The target is lysozyme from the clam Meretrix lusoria, an enzyme that cleaves bacterial cell walls. The site is a surface of helices and loops, rich in lysine and arginine and interspersed with aromatic and aliphatic side chains.

Target sequence: FAGGIVSQRCLSCICKMESGCRNVGCKMDMGSLSCGYFQIKEAYWIDCGRPGSSWKSCAASSYCASLCVQNYMKRYAKWAGCPLRCEGFAREHNGGPRGCKKGSTIGYWNRLQKISGCHGVQ

The binder is a helical minibinder of 91 residues.

Starting sequence: GERRRELRRARAAYLEAEDELEDALEMLKSYLKAREALEAGRPEEAGPLALDTGSPEFAETLMIRLRRAIRRHEGAERRIEEVLREHRRRQ

In silico complex, binder last:
Amino acid sequence: FAGGIVSQRCLSCICKMESGCRNVGCKMDMGSLSCGYFQIKEAYWIDCGRPGSSWKSCAASSYCASLCVQNYMKRYAKWAGCPLRCEGFAREHNGGPRGCKKGSTIGYWNRLQKISGCHGVQ
Amino acid sequence: GERRRELRRARAAYLEAEDELEDALEMLKSYLKAREALEAGRPEEAGPLALDTGSPEFAETLMIRLRRAIRRHEGAERRIEEVLREHRRRQ
């Protein structure tokens, strides 16, 4: 995975939560497609600076998709007042630029922590 | 029935689109506040987006996000109206 503000262990846990950490293609989620290893939407890919050659090709690459996550959290996590650790980053990934402040993302974080090796992940 | 599930899905999509629009609007407010504070020589009032105020790339990204959020919100509204119209015709 790409290096940055999000730890490698945290990226692994988000990847597993989203797709079992596989390139599962695109799935319809709440009215738009979420694609690839990290199940990223086109708007998310735009927000992270459009790495790679296209949204779907980037989402299909574990390196490119993880770089997108790193860029997204660098842009929004501090702005939103998130904990700068996996709890904040995972909730941001699930709930958008203010996800770490939304009650609706607590369940996602709790489910992520039930994944083997992800309890209390930083 | 199936029509009730469709209406629940349409309302859920509308609420998500509304939340996305609110996120975009809060980002814009924070950006404008930061810009105003820095132009006034009050960096302590600029907040966490101060470093982004000089970035044309960030401003462009914010406008793209806002436009997409508006389109999704309008589309979700139209979908709810469509589902409700179909429901009324069956009663």

The target's helices contribute residues including Ile46, Asp47, Arg75, Tyr76, Lys78 and Trp79, and its loops add Met30, Lys41, Pro97, Arg98 and Lys102, among others. All structures and binding outcomes here are computed, so experiments might show something different. Each variant is compared with the reference, the best design up to that point.

## Variant 1: position 51

Leucine 51 to glutamate changes the binder's second helix. The starting design cannot be placed reliably on the target, so the leucine's contacts are unknown. Predicted association is slightly favored over the start, and this variant becomes the reference. Glu51 makes no lasting contact; its negative charge may simply complement a basic site from a distance.

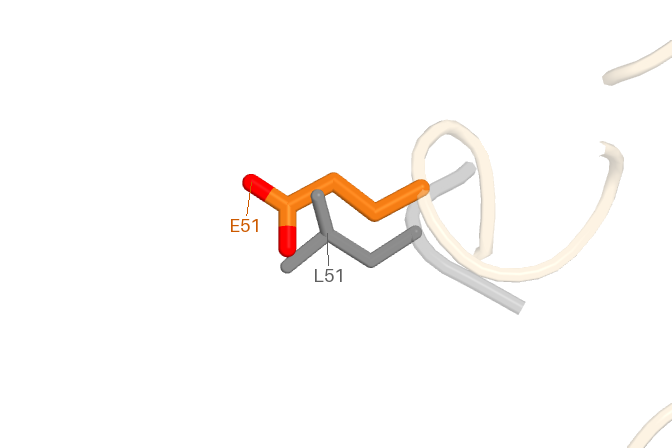
Leucine 51 to glutamate, with the old side chain gray and the new one orange; target residues, blue in close-ups, are too distant to appear. These views use one predicted model apiece and draw its polar contacts as dashes; the discussion ignores those that don't recur across predictions.

## Variant 2: position 26

Glutamate 26 to tryptophan replaces a first-helix residue lying against the target's Trp79 and Arg98. The prediction is flat binding, and the reference stands. Trp26 keeps only Arg98 and the binder shifts. Its Met27 and Ser30 leave target Trp79, while its Asp52 pairs with target Arg75, so gains and losses may cancel.

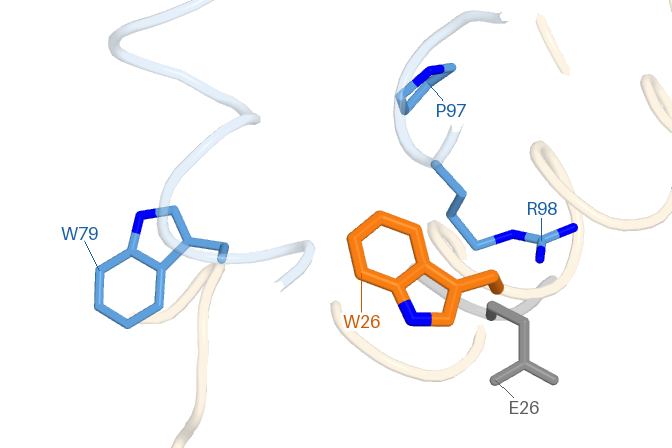
Glutamate 26 to tryptophan, beside target Trp79, Pro97 and Arg98.

## Variant 3: position 26

Glutamate 26 to alanine trims the same side chain next to target Trp79 and Arg98. Modelled affinity is about the same, and the mutation is set aside. Alanine still touches both residues, which suggests that the carboxylate contributes little.

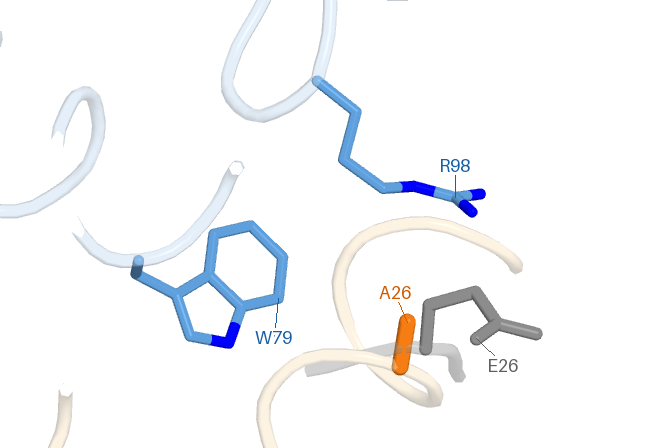
Glutamate 26 to alanine, with target Trp79 and Arg98.

## Variant 4: position 49

Leucine 49 to glutamate puts a charge where the second helix rests on target Trp79. Computed association is on par with the reference, so leucine stays. Glu49 instead forms a salt bridge with target Lys78, apparently an even trade for nonpolar contact with the indole ring.

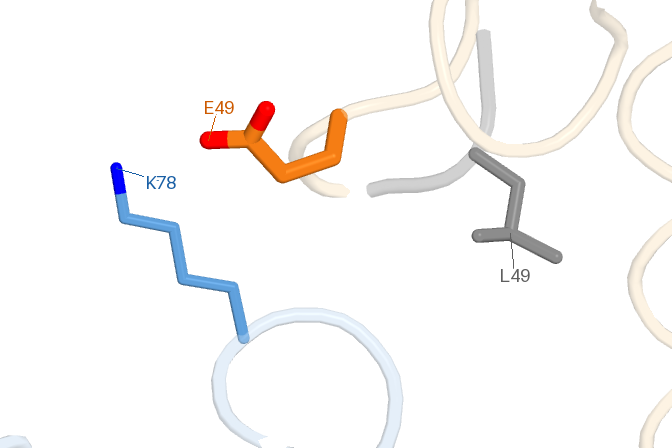
Leucine 49 to glutamate near target Lys78, with the old binder overlaid on the new pose.

## Variant 5: position 74

Glutamate 74 to proline alters a binder loop residue with no persistent target contact. Predicted binding is up, and the proline is carried forward. It also stays off the target, but binder Leu49, Phe58 and Ile64 gain contact with target Lys78, Trp79 and Ile46, respectively. Proline restricts the backbone and may steady the loop that positions the neighboring helices.

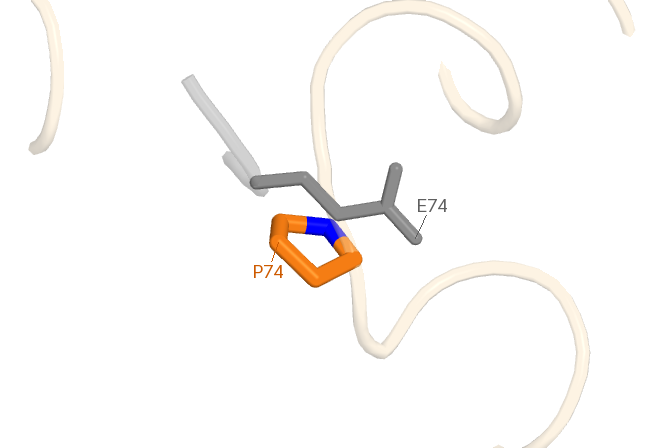
Glutamate 74 to proline, with no target residue near enough to draw.

## Variant 6: positions 26, 63 and 77

Glutamate 26 to alanine comes with methionine 63 to glutamine in the third helix and glutamate 77 to leucine in the fourth. Only Glu26 touches the target, at Trp79 and Arg98. Expected affinity is level, and none is kept. In a shifted pose, Ala26 retains Trp79 and the other two remain outside the interface. Their separate effects cannot be read from this variant.

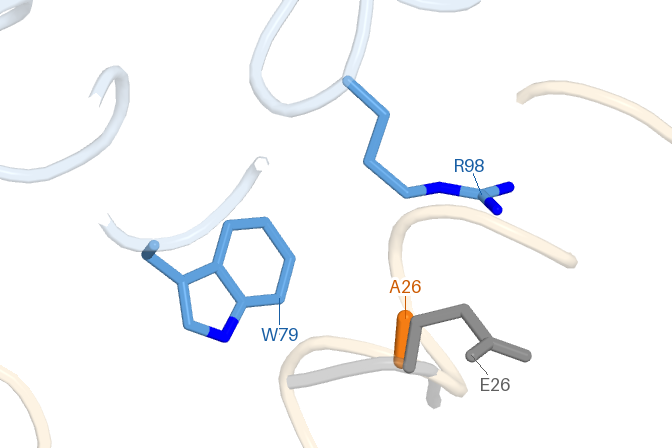
Glutamate 26 to alanine, alongside target Trp79 and Arg98.

## Variant 7: position 16

Glutamate 16 to tryptophan replaces a first-helix residue that lies on target Met30, hydrogen bonds to Ser32 and forms a salt bridge with Lys41. Modelled association matches the reference, which is retained. Of those partners, Trp16 keeps only Met30. Its broad nonpolar face may compensate for the lost polar bonds.

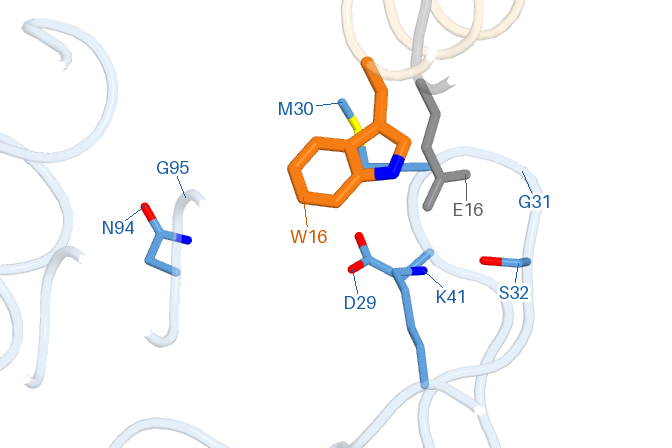
Glutamate 16 to tryptophan, among target residues including Met30, Ser32 and Lys41.

## Variant 8: position 61

Threonine 61 to isoleucine changes a third-helix residue that touches and hydrogen bonds to target Arg75. Computed binding rises, making this the reference. Ile61 settles against target Ile46 and Asp47, while binder Asp52 picks up a salt bridge to Arg75. A larger, nonpolar side chain probably covers this patch better than threonine can.

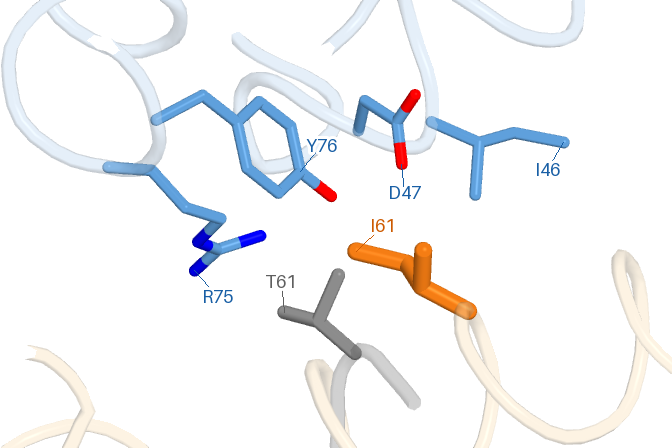
Threonine 61 to isoleucine, with target Ile46, Asp47, Arg75 and Tyr76.

## Variant 9: position 77

Glutamate 77 to leucine now appears alone, at a fourth-helix position with no stable target partner. Predicted affinity holds steady, and glutamate remains. Leucine finds no partner either, and the contacts exchanged elsewhere seem to balance.

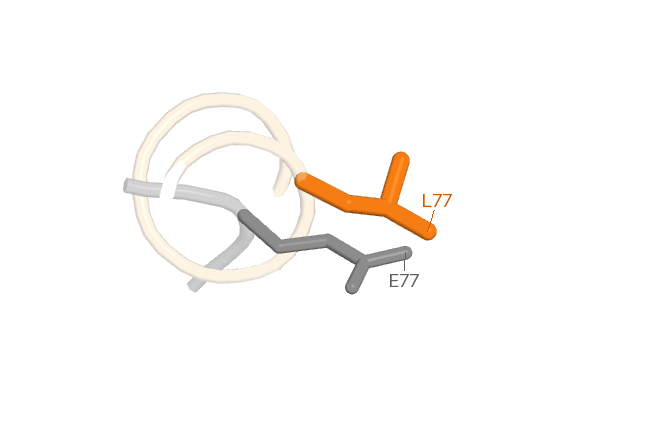
Glutamate 77 to leucine, with no target residue in drawing range.

## Variant 10: position 20

Glutamate 20 to aspartate shortens a first-helix side chain that has no regular contact with the target. Association is predicted to be disfavored, and the mutation is dropped. Asp20 makes no contact either, though the salt bridge from binder Asp52 to target Arg75 disappears amid other rearrangements. The contacts give no clear explanation; aspartate's lower helix propensity is one possibility.

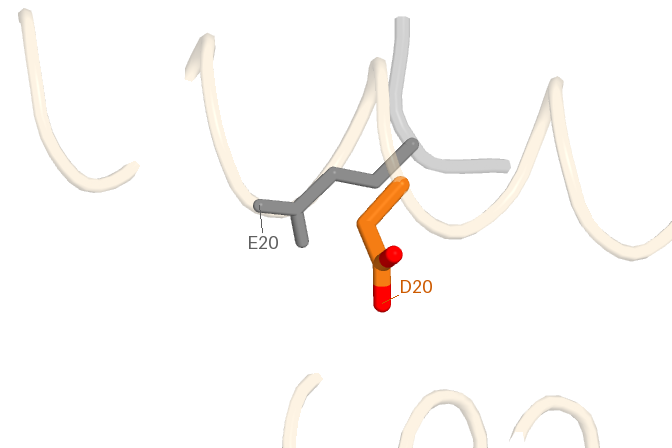
Glutamate 20 to aspartate, too far from target residues for any to be shown.

## Variant 11: position 61

Isoleucine 61 to serine places a small polar group where the binder meets target Ile46 and Asp47. Modelled binding is down, so isoleucine stays. Ser61 hydrogen bonds to Asp47 but no longer reaches Ile46. As with threonine, a hydrogen bond seems a poor substitute for nonpolar bulk.

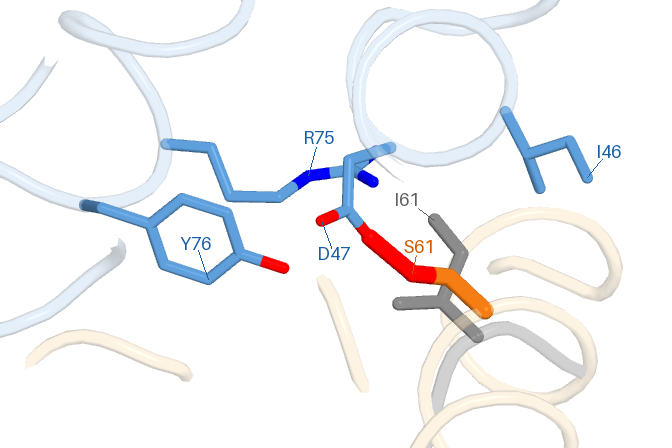
Isoleucine 61 to serine, facing target Ile46, Asp47, Arg75 and Tyr76.

## Variant 12: positions 49, 52 and 61

This variant combines leucine 49 to tyrosine, aspartate 52 to glutamine and isoleucine 61 to tryptophan. In the reference, Leu49 touches target Trp79, Asp52 in the second helix pairs with target Arg75, and Ile61 meets target Ile46 and Asp47. Computed affinity is essentially unchanged, and the set is not adopted.

Tyr49 moves to target Lys78, Gln52 hydrogen bonds to the target backbone at Lys74 and Arg75, and Trp61 lies against Arg75. The new contacts may offset those lost, but no single mutation can be judged.

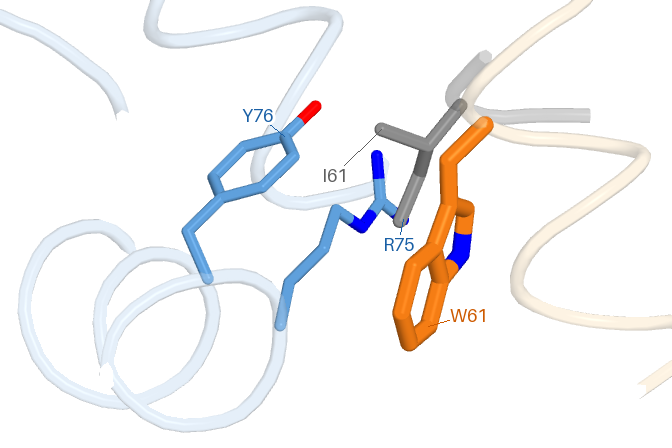
Isoleucine 61 to tryptophan by target Arg75 and Tyr76, with the old binder superposed on the new pose.

## Variant 13: positions 52, 67 and 75

Aspartate 52 to leucine is joined by arginine 67 to glutamate in the binder's third helix and glycine 75 to glutamate in its fourth. Only Asp52 has a steady partner, through its salt bridge to target Arg75. Predicted association is favored, and all three enter the reference.

Leu52 only grazes that arginine, and neither glutamate engages the target. Elsewhere, binder Thr53 gains contact with target Trp79, and binder Arg65 hydrogen bonds to target Tyr76. A more negative net charge or a firmer helix without glycine could help, but the credit cannot be divided.

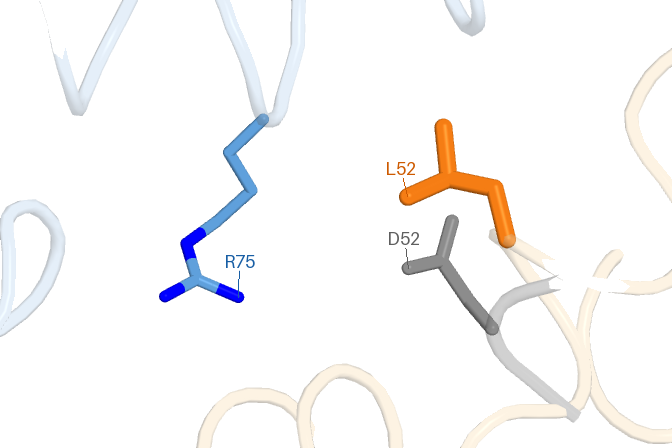
Aspartate 52 to leucine near target Arg75, with the old binder aligned to the new pose.

## Variant 14: position 26

Glutamate 26 to proline returns to the residue resting on target Trp79 and Arg98. Expected binding is flat, and glutamate is retained. Pro26 keeps both contacts, although binder Asp23 loses its salt bridges to target Arg98 and Lys102. Proline usually strains a helix, and the contacts do not explain why it is tolerated.

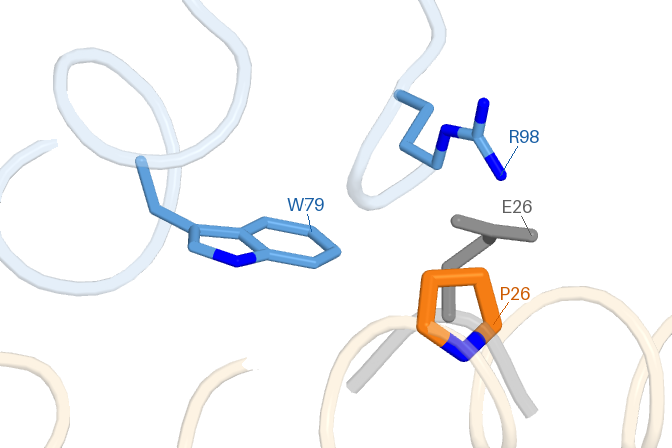
Glutamate 26 to proline, next to target Trp79 and Arg98.

## Variant 15: position 16

Glutamate 16 to tyrosine replaces a residue that now touches target Met30 and hydrogen bonds to Ser32. Modelled affinity increases, and tyrosine is carried forward. Tyr16 lies against both Met30 and Lys41 of the target, with no contact changes elsewhere. Its ring plausibly suits the methionine and the lysine's aliphatic stem, whereas tryptophan engages only the methionine.

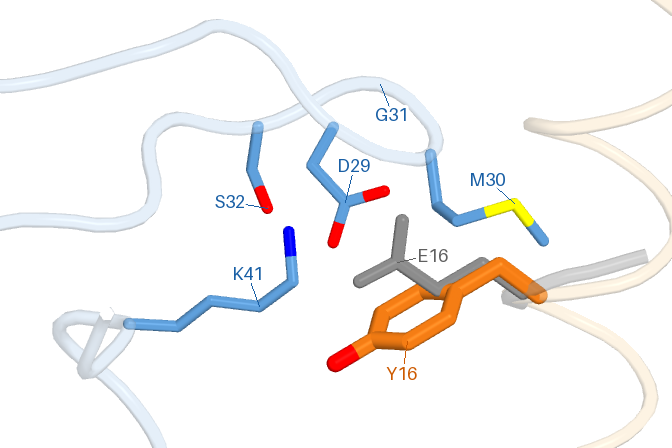
Glutamate 16 to tyrosine, with target residues including Met30, Ser32 and Lys41.

## Variant 16: position 49

Leucine 49 to methionine exchanges one nonpolar side chain for another against target Trp79. Computed association is favored, giving a new reference. Met49 keeps that contact, binder Pro48 replaces Thr53 on the same ring, and binder Met27 reaches target Pro97. The flexible, unbranched methionine may let its neighbors fit more closely.

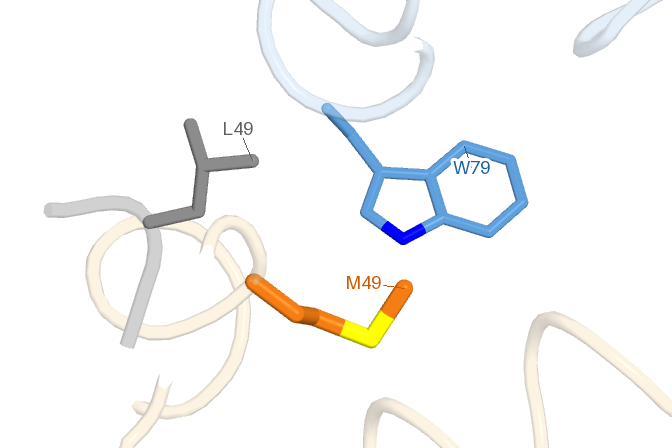
Leucine 49 to methionine at target Trp79, with the old binder overlaid on the new pose.

## Variant 17: position 16

Tyrosine 16 to glutamate restores the original residue where the ring meets target Met30 and Lys41. Predicted binding falls, so tyrosine stays. Glu16 touches Met30 and recovers its bonds to target Ser32 and Lys41, while binder Glu26 loses target Trp79. Polar bonds must compete with water, and here they appear to be worth less than the tyrosine's packing.

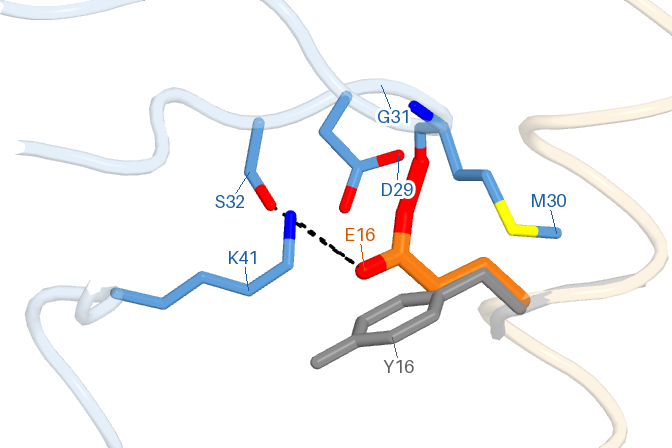
Tyrosine 16 to glutamate, near target residues including Met30, Ser32 and Lys41.

## The final design

Variant 16 is the best overall, with a confidently modelled interface and predicted binding far better than the start. It carries Tyr16, Met49, Glu51, Leu52, Ile61, Glu67, Pro74 and Glu75.

Final sequence: GERRRELRRARAAYLYAEDELEDALEMLKSYLKAREALEAGRPEEAGPMAELTGSPEFAEILMIRLERAIRRHPEAERRIEEVLREHRRRQ

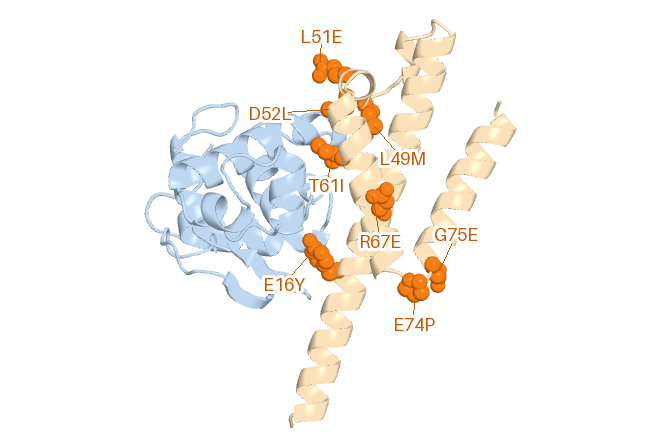
The final complex, with the target pale blue, the binder pale orange and side chains that differ from the start as orange spheres.

## What this target wants

Along the binder's first helix, the predictions favor tyrosine at position 16 against target Met30 and Lys41, with binder Ala12 also touching Met30. Acidic residues face the basic loop: Asp19 pairs with target Lys102, and Asp23 with target Arg98 and Lys102. Target Trp79 is surrounded by binder Glu26, Met27, Ser30, Pro48 and Met49, with the serine supplying a hydrogen bond. Methionine is the preferred residue among those tried at 49, while position 26 accepts very different side chains without gain.

On the third helix, the predictions favor nonpolar bulk at position 61, where isoleucine finally rests against target Asp47 and Arg75. Binder Ile64 and Arg68 cover target Ile46 and Ala43, respectively, and binder Glu57 and Arg65 form salt bridges to target Arg75 and Asp47. Away from the interface, proline at 74 is favored, and extra negative charge may help.

The changes to avoid, according to the predictions, are a small polar residue at 61, aspartate at 20, and trading the tyrosine at 16 for glutamate, even though that adds a hydrogen bond and a salt bridge.